Nanobody edits against a DUF1330 domain-containing protein

Target, a DUF1330 domain-containing protein from Betaproteobacteria (possibly a single domain of it): MSVKIIGLIRLKDPAAFETYRSQVGATVERYRGSIVARGAVDKTWWNELPCAPFEAYVELSFPSAEDADRWATSPEYQALVPVRTAAMDLMLFRVVG

Starting nanobody (VHH): QVQLQESGGGLVQAGGSLRLSCTVSGRIERVFLIGWFRQAAGKGREFVAAMQWRGDKTYHTDSVKGRFTISKDSAKNTMYLQMNSLKPEDTAVYYCAHFKWFGSFTSAEEYTNWGQGTQVTVSS

Folding the sequences together gives this model.
Amino acid sequence: MSVKIIGLIRLKDPAAFETYRSQVGATVERYRGSIVARGAVDKTWWNELPCAPFEAYVELSFPSAEDADRWATSPEYQALVPVRTAAMDLMLFRVVG
Amino acid sequence: QVQLQESGGGLVQAGGSLRLSCTVSGRIERVFLIGWFRQAAGKGREFVAAMQWRGDKTYHTDSVKGRFTISKDSAKNTMYLQMNSLKPEDTAVYYCAHFKWFGSFTSAEEYTNWGQGTQVTVSS
Repeated sequence: MSVKIIGLIRLKDPAAFETYRSQVGATVERYRGSIVARGAVDKTWWNELPCAPFEAYVELSFPSAEDADRWATSPEYQALVPVRTAAMDLMLFRVVG
Repeated sequence: QVQLQESGGGLVQAGGSLRLSCTVSGRIERVFLIGWFRQAAGKGREFVAAMQWRGDKTYHTDSVKGRFTISKDSAKNTMYLQMNSLKPEDTAVYYCAHFKWFGSFTSAEEYTNWGQGTQVTVSS
């Protein structure tokens, strides 16, 4: 059963974000995933969770929870964590349904 | 919506100075980066400078480094482009815009909510 990973992004550095975005796709594909959607937040009706506003959204799909776990902990993705941290504050979580 | 409005353009002699203003209103909490672009007659919009609204980092194209300074006054929700040592080549309509789509921050297509533009003319 495929799984989705959701990322909620508060941007910090546009140059670092450009670098991260140019490299992250290959790491996802290496572990059998795909980037399904990206978007900019257009309107917030309510924000009742105690979290900072975010501006961007990403959605990934993997064929299984194990594939997603292998990607998230992989050497290839972890190598991007320094540039990701410079680029953004991120909440990244897996959804099952 | 985020709304942007430029002011401060005019006619100036080479070597002179102008300060452009970009007033930001509406949903200001959504603003991460504001950029300045310019468009000379018959040309596309080219990146000039940008500044983080939620930080202090600034970015300039090479041809204006050392001559143009970007700053902000958060209490007035206004971003400034101080243009010194102006050259005839700086003649253009100057626009400020909101970085929305998060691609290359020097690419005009990644920006929205463009102001109306303000003309800067530098005479010899």

The site comprised a target helix (Pro14, Ala15, Phe17, Arg21), neighbouring strands (Arg10, Leu11, Ala40, Glu55, Ala56) and loops (Lys12, Asp13, Asp42). In the starting design, the binder's CDR1 reached Pro14 and Asp42, CDR2 made mainly polar contacts with Leu11 through Asp13 and with Glu55, and CDR3 laid aromatic side chains across the helix and strands. Residues are numbered sequentially along each chain, not by an antibody scheme.

All structures and outcomes here came from computational prediction and assessment of the interface, not from measurement. Each candidate was made from and compared with the reference, the best design up to that point, which was initially the starting nanobody.

1. With F32T/R54K, predicted binding was reduced. In CDR1, Phe32 had covered the target from Leu11 to Pro14. In CDR2, Arg54 had hydrogen-bonded to the target's Leu11 backbone and paired with Glu55, despite the like charge of nearby Arg10. Threonine offers less surface, and lysine keeps the charge but lacks arginine's spread of hydrogen-bond donors. Either could have mattered, but the candidate had no reliable pose to show which.

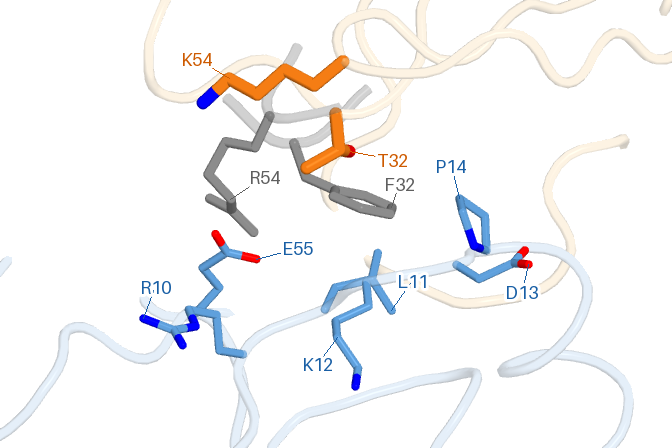
F32T/R54K beside target Arg10 through Pro14 and Glu55, with old side chains in gray, new ones in orange and target residues in blue. Each close-up shows one of several predicted models, with close polar atoms joined by dashes; the discussion ignores those that don't recur across predictions.

2. R30G/F32L/S107K was predicted to diminish binding. Arg30 in CDR1 had hydrogen-bonded to the backbone of target Asp42, which a glycine side chain cannot do. Leucine replaced the Phe32 ring, while Ser107 in CDR3 had held no stable contact. The model could not place this candidate with confidence, so the cause stayed open.

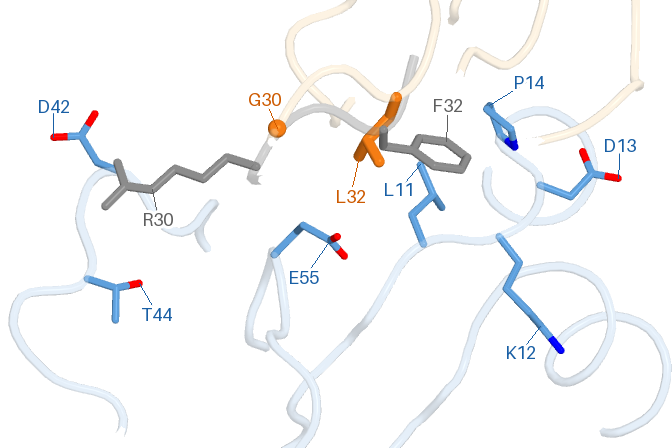
F32L and R30G near target Leu11 through Pro14, Asp42 and Glu55.

3. Predicted binding was reduced for R30G/F32Y/Q52K. It removed the Arg30 side chain, added a hydroxyl to the ring at 32, and replaced CDR2's Gln52, which had hydrogen-bonded to the target's Lys12 backbone. A lysine there might be repelled by target Lys12 and Arg10, though the pose was too uncertain to confirm this.

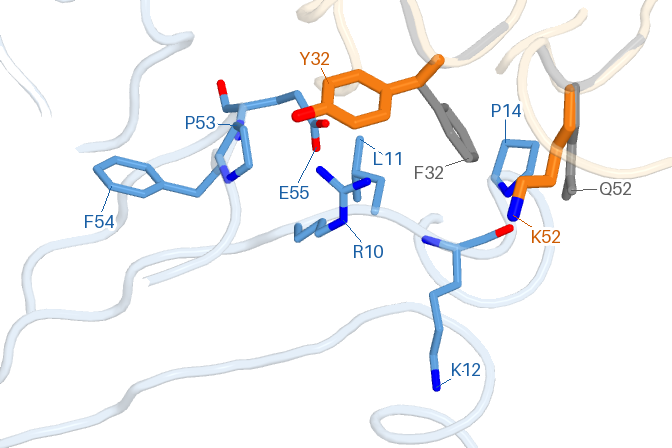
F32Y and Q52K, laid onto the reference pose, near target Arg10, Leu11, Lys12, Pro14 and Glu55.

4. The candidate Q52F/R54Y/F105L was predicted to diminish binding greatly. Aromatic rings replaced the CDR2 side chains that had bonded to the target's Lys12 and Leu11 backbone, and the charge facing Glu55 went too. In CDR3, Phe105 had rested on target Pro14 and Ala15. No dependable pose emerged; stripping CDR2 of those polar anchors was one plausible explanation.

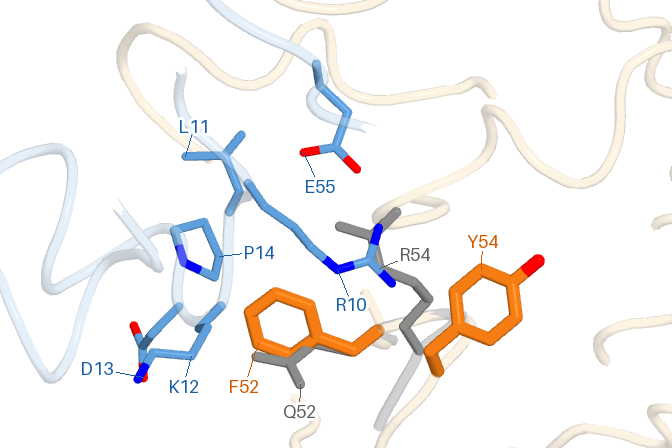
R54Y and Q52F, laid onto the reference pose, beside target Arg10 through Pro14 and Glu55.

5. Q52M/T58A/W101L improved predicted binding and became the reference. Met52 exchanged glutamine's hydrogen bond for contact with target Lys12 and Pro14, whose aliphatic portions suit a flexible nonpolar chain. In CDR3, Trp101 had touched target Ala40 and bonded through its backbone to Arg21. Leu101 instead settled against Leu11, Ala40, Glu55 and Ala56, suggesting that a smaller side chain fitted this strand surface more closely. CDR2 position 58 made no steady contact before or after. The binder's Arg27 also engaged target Asp42, while Phe32 lost Lys12 and Asp13. No single edit could be credited.

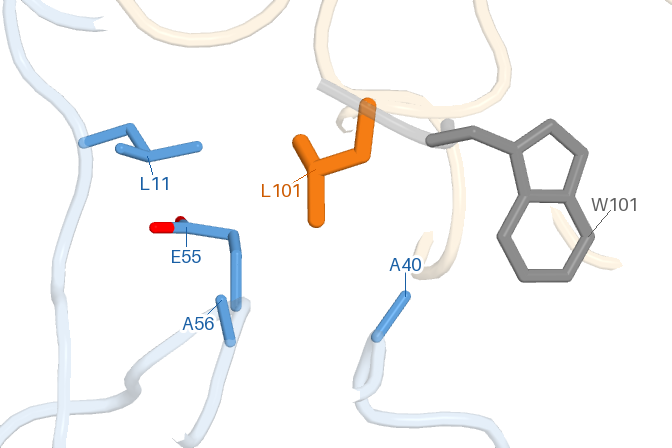
W101L with target Leu11, Ala40, Glu55 and Ala56.

6. After E29P/F102W/S104L, predicted binding was essentially unchanged, and the reference stayed. CDR1 position 29 remained without a stable contact. In CDR3, Trp102 kept phenylalanine's contacts with target Phe17, Arg21, Arg38 and Gly39, traded Ala40 for Ile9 and Ala56, and hydrogen-bonded to the Gly39 backbone. Leu104 leaned on target Glu18, where serine had made a hydrogen bond. The binder's Arg27 lost its salt bridge to Asp42. Gains and losses may have cancelled.

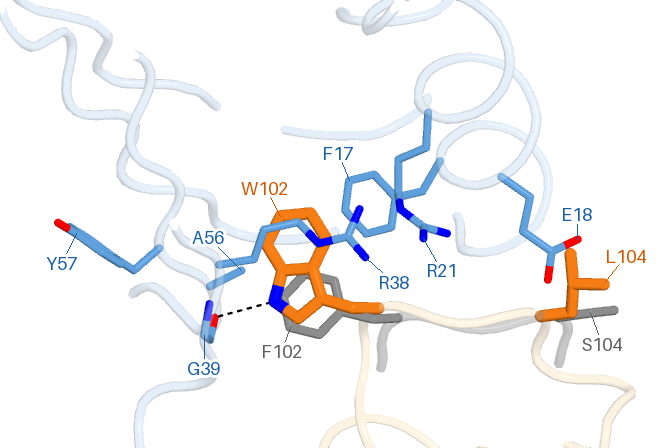
F102W and S104L among target Phe17, Glu18, Arg21, Arg38, Gly39 and Ala56.

7. Y59L/F105I was predicted to boost binding and was carried forward. In CDR2, Leu59 kept tyrosine's contact with target Pro14 and Ala15 but gave up its hydrogen bonds to Asp13 and the Ala15 backbone. Ile105 held Pro14, reached Phe17 instead of Ala15, and bonded through its backbone to Glu18. The pose shifted, bringing the binder's Met52 onto target Leu11, moving Phe32 from Leu11 to Glu55, and releasing Arg27 from Asp42. Together, the smaller aliphatic side chains perhaps let the binder sit more snugly against the helix.

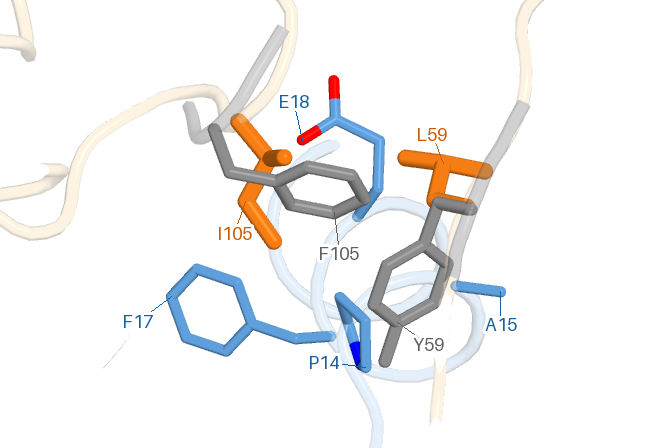
Y59L/F105I with target Pro14, Ala15, Phe17 and Glu18, the old binder laid onto the new pose.

8. S104L alone improved predicted binding, giving a new reference. Serine's hydrogen bond to target Glu18 gave way to leucine contacts with Glu18, Arg21 and Ser22. Although polar, this helix face offers the hydrocarbon stems of glutamate and arginine, which leucine probably covered. The binder's Thr106 took up hydrogen bonding to Glu18, and Lys57 gained a salt bridge to Asp13. The same edit had brought no net gain in candidate 6, where both its companions and the reference differed.

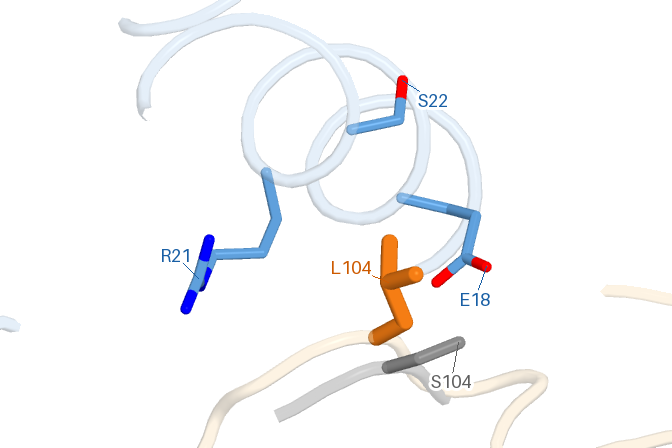
S104L beside target Glu18, Arg21 and Ser22.

9. With R30W/T106L, predicted binding was sharply reduced. Trp30 still touched target Asp42 and bonded to its backbone, but could not keep arginine's salt bridge. Leu106 in CDR3 retained the backbone bond to target Glu18 while losing the one from threonine's hydroxyl. Each edit thus took a polar partner from an acidic residue, a likely source of the loss. The binder's Leu59 also left Glu18, and Phe102 left Phe17.

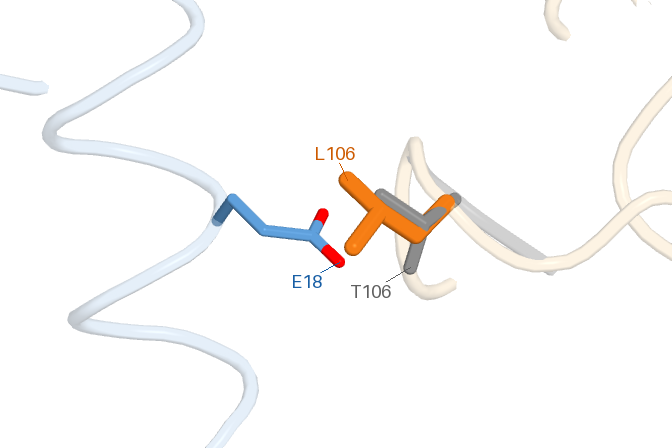
T106L next to target Glu18.

10. L33F/T106N was predicted to diminish binding substantially. Leu33 in CDR1 had lain against target Pro14, where a phenyl ring might be crowded by the other binder side chains gathered there. Asparagine can hydrogen-bond, but its reach and shape differ from those of threonine, which had bonded to target Glu18. Without a trustworthy pose, both ideas remained conjecture.

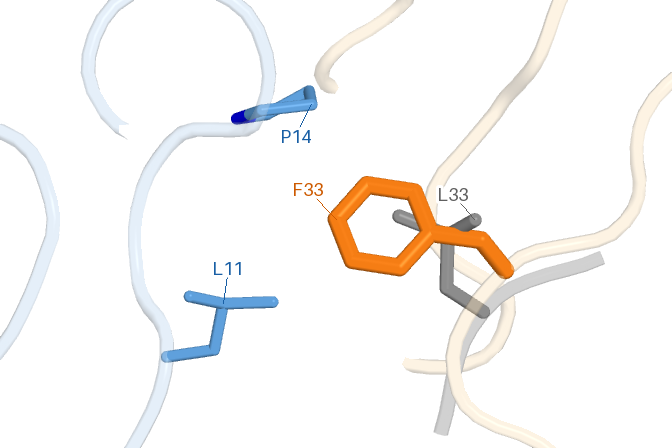
L33F near target Leu11 and Pro14.

11. Predicted binding was greatly reduced by F32Y/G103R/L104N. Tyr32 touched target Glu55 as phenylalanine had. Gly103 in CDR3 had only brushed target Phe17, Arg21 and Arg38; arginine bonded through its backbone to Arg21 but pressed a positive charge against Arg38. Asn104 kept only Arg21 of leucine's helix contacts, and the binder's Lys57 lost its salt bridge to Asp13. Charge repulsion and poorer helix coverage probably both contributed.

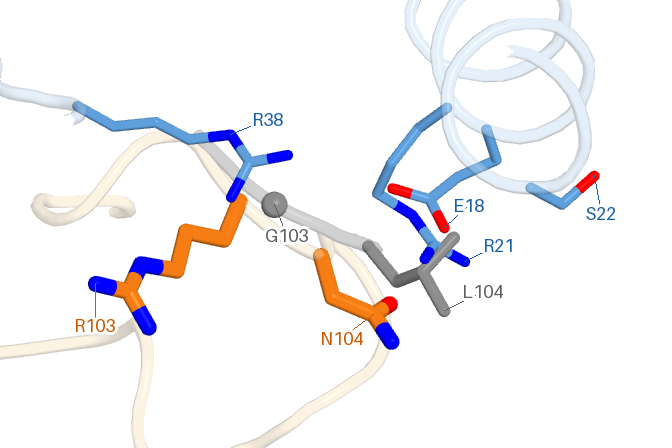
L104N and G103R with target Glu18, Arg21, Ser22 and Arg38.

12. For R30P/L33T/L104W, the outcome was a large reduction in predicted binding. Pro30 merely grazed target Asp42, with no salt bridge, and Thr33 lost leucine's hold on Pro14. The pose shifted, and Trp104 lay on target Leu11, Pro14 and Phe17 instead of Glu18, Arg21 and Ser22. The binder's Met52 came away from Lys12 and Pro14. The bulky indole found a hydrophobic surface, but apparently in an arrangement that sacrificed established contacts.

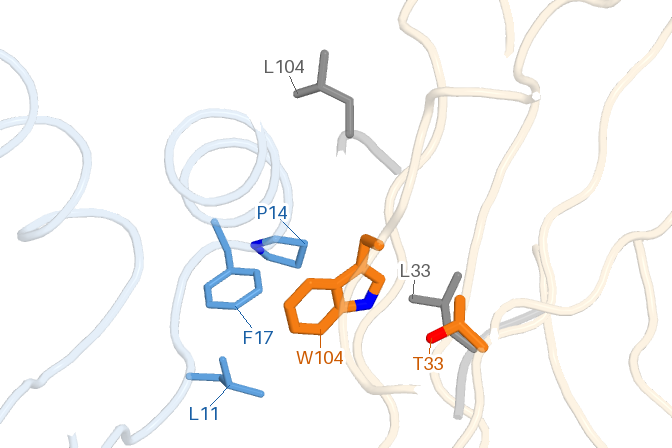
L104W and L33T with target Leu11, Pro14 and Phe17, the old binder laid onto the new pose.

13. F102W by itself reduced predicted binding. Phe102 had nestled among target Phe17, Ala40 and Ala56. Tryptophan moved to Arg38 and Gly39, making backbone hydrogen bonds to Arg21 and Arg38. The binder's Leu101 lost its backbone bond to Arg38, and Glu110 its salt bridge to the same residue. The larger ring seemed to fit this pose poorly, although it had been accommodated alongside other edits in candidate 6.

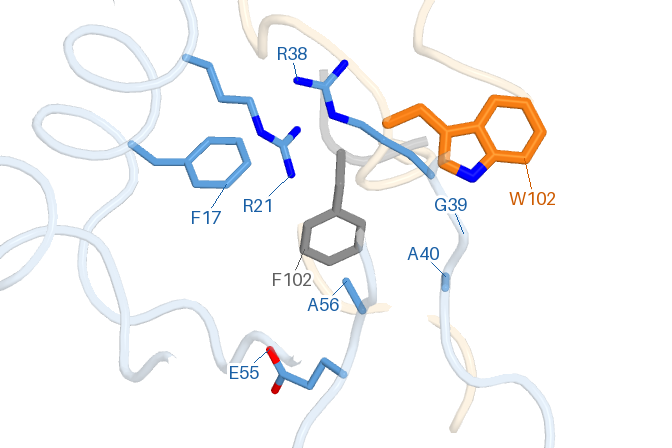
F102W among target Phe17, Arg21, Arg38, Gly39, Ala40 and Ala56.

14. A58V/G103R/I105V was predicted to diminish binding markedly. Val58, like alanine, only skimmed target Pro14 and Ala15. Arg103 again sat against the like charge of target Arg38. Val105 kept Pro14 and the backbone bond to Glu18 but, being shorter than isoleucine, no longer reached Phe17. The binder's Lys57 salt bridge and Leu101 backbone bond were also lost. The resemblance to candidate 11 cast suspicion on Arg103 without isolating it.

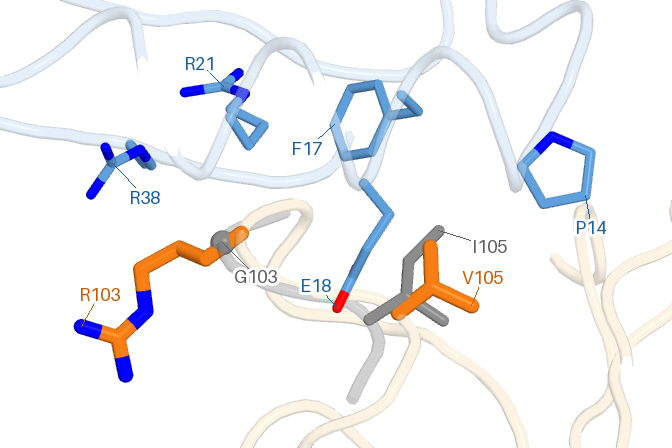
I105V and G103R with target Pro14, Phe17, Glu18, Arg21 and Arg38.

15. With L104S/I105F/E110D, predicted binding was much reduced. The edits restored the starting residues at 104 and 105, undoing the aliphatic fit along the target helix, and shortened CDR3's Glu110, which had paired with target Arg38. Aspartate keeps the charge but may not span the gap. The candidate could not be positioned reliably, so its contacts were unknown.

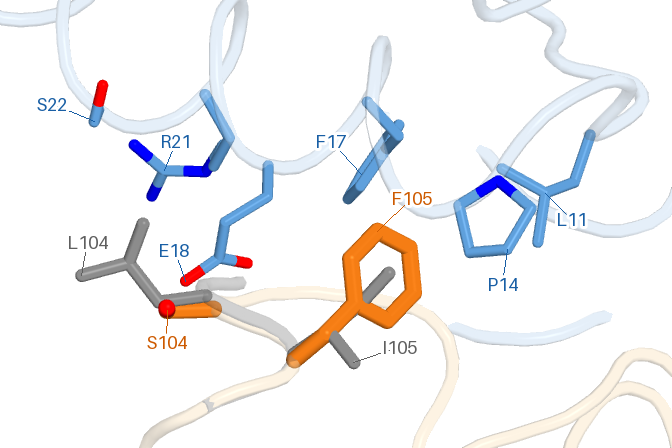
I105F and L104S, laid onto the reference pose, near target Leu11, Pro14, Phe17, Glu18, Arg21 and Ser22.

16. F32V/F99Y/K100I was predicted to boost binding and became the reference. Val32 kept the contact with target Glu55 and added Leu11. In CDR3, Tyr99 only grazed target Leu11 and Phe17, whereas phenylalanine had rested on Phe17. Ile100, like lysine, stayed at the fringe of Ala40. The binder's Phe102 moved from Phe17 to Leu11, and Arg27 regained the Asp42 backbone. Closer packing around Leu11, or removal of a positive charge, may have helped, but these modest changes did not clearly explain the gain.

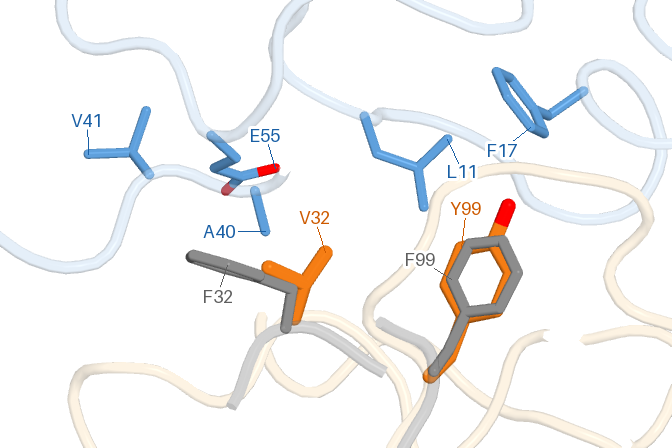
F32V and F99Y with target Leu11, Phe17, Ala40, Val41 and Glu55.

17. Predicted binding was greatly reduced with L59P/G103N/L104P. Leu59 had covered target Pro14, Ala15 and Glu18, and Leu104 had continued along the helix to Ser22. Prolines shorten that reach and constrain the backbone, while replacing Gly103, which had scarcely met the target, may have removed flexibility that CDR3 needed. No credible pose was available to distinguish these effects.

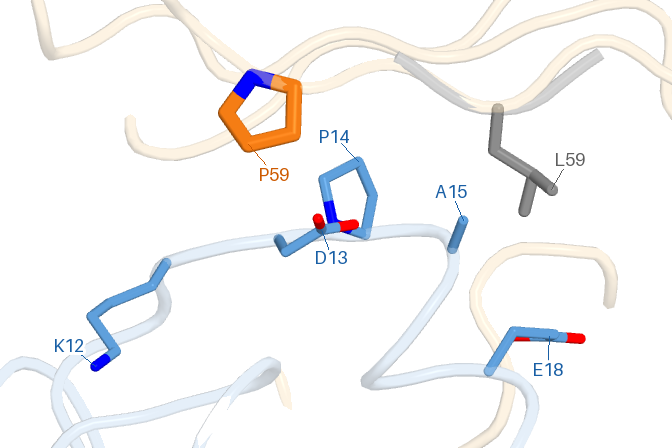
L59P, laid onto the reference pose, near target Lys12 through Ala15 and Glu18.

The best design overall was candidate 16, carrying F32V/Q52M/T58A/Y59L/F99Y/K100I/W101L/S104L/F105I. Its interface was modelled with confidence, and its predicted binding was greatly improved over the start.

Final nanobody: QVQLQESGGGLVQAGGSLRLSCTVSGRIERVVLIGWFRQAAGKGREFVAAMMWRGDKALHTDSVKGRFTISKDSAKNTMYLQMNSLKPEDTAVYYCAHYILFGLITSAEEYTNWGQGTQVTVSS

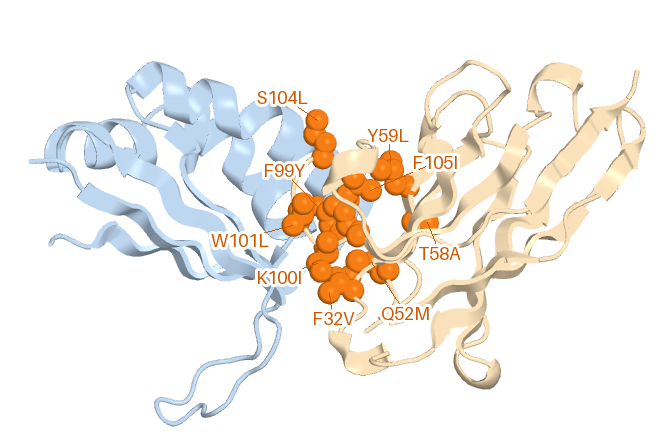
The whole final complex, with the target in pale blue, the binder in pale orange and side chains that differ from the start as orange spheres.

The predictions favored medium-sized nonpolar side chains along the target helix: the binder's Leu33, Met52, Leu59 and Ile105 around Pro14, and Leu104 across Glu18, Arg21 and Ser22. On the strands, they favored Val32 against target Leu11 and Phe102 against Leu11, Ala40 and Ala56, with the Leu101 backbone bonded to Arg38. Polar binder residues matched the surrounding charges: Arg27 and Arg30 for Asp42, Arg54 for Glu55 and the Leu11 backbone, Lys57 for Asp13, Thr106 for Glu18, and Glu110 for Arg38.

The predictions weighed against removing those polar partners, replacing Gly103 (especially with arginine beside target Arg38), enlarging Phe102 to tryptophan, or putting polar, rigid or bulky residues in place of the helix-facing aliphatic ones. Only the preferences for leucine over serine at 104 and phenylalanine over tryptophan at 102 rested on single edits; the rest were inferred from combinations and modelled contacts.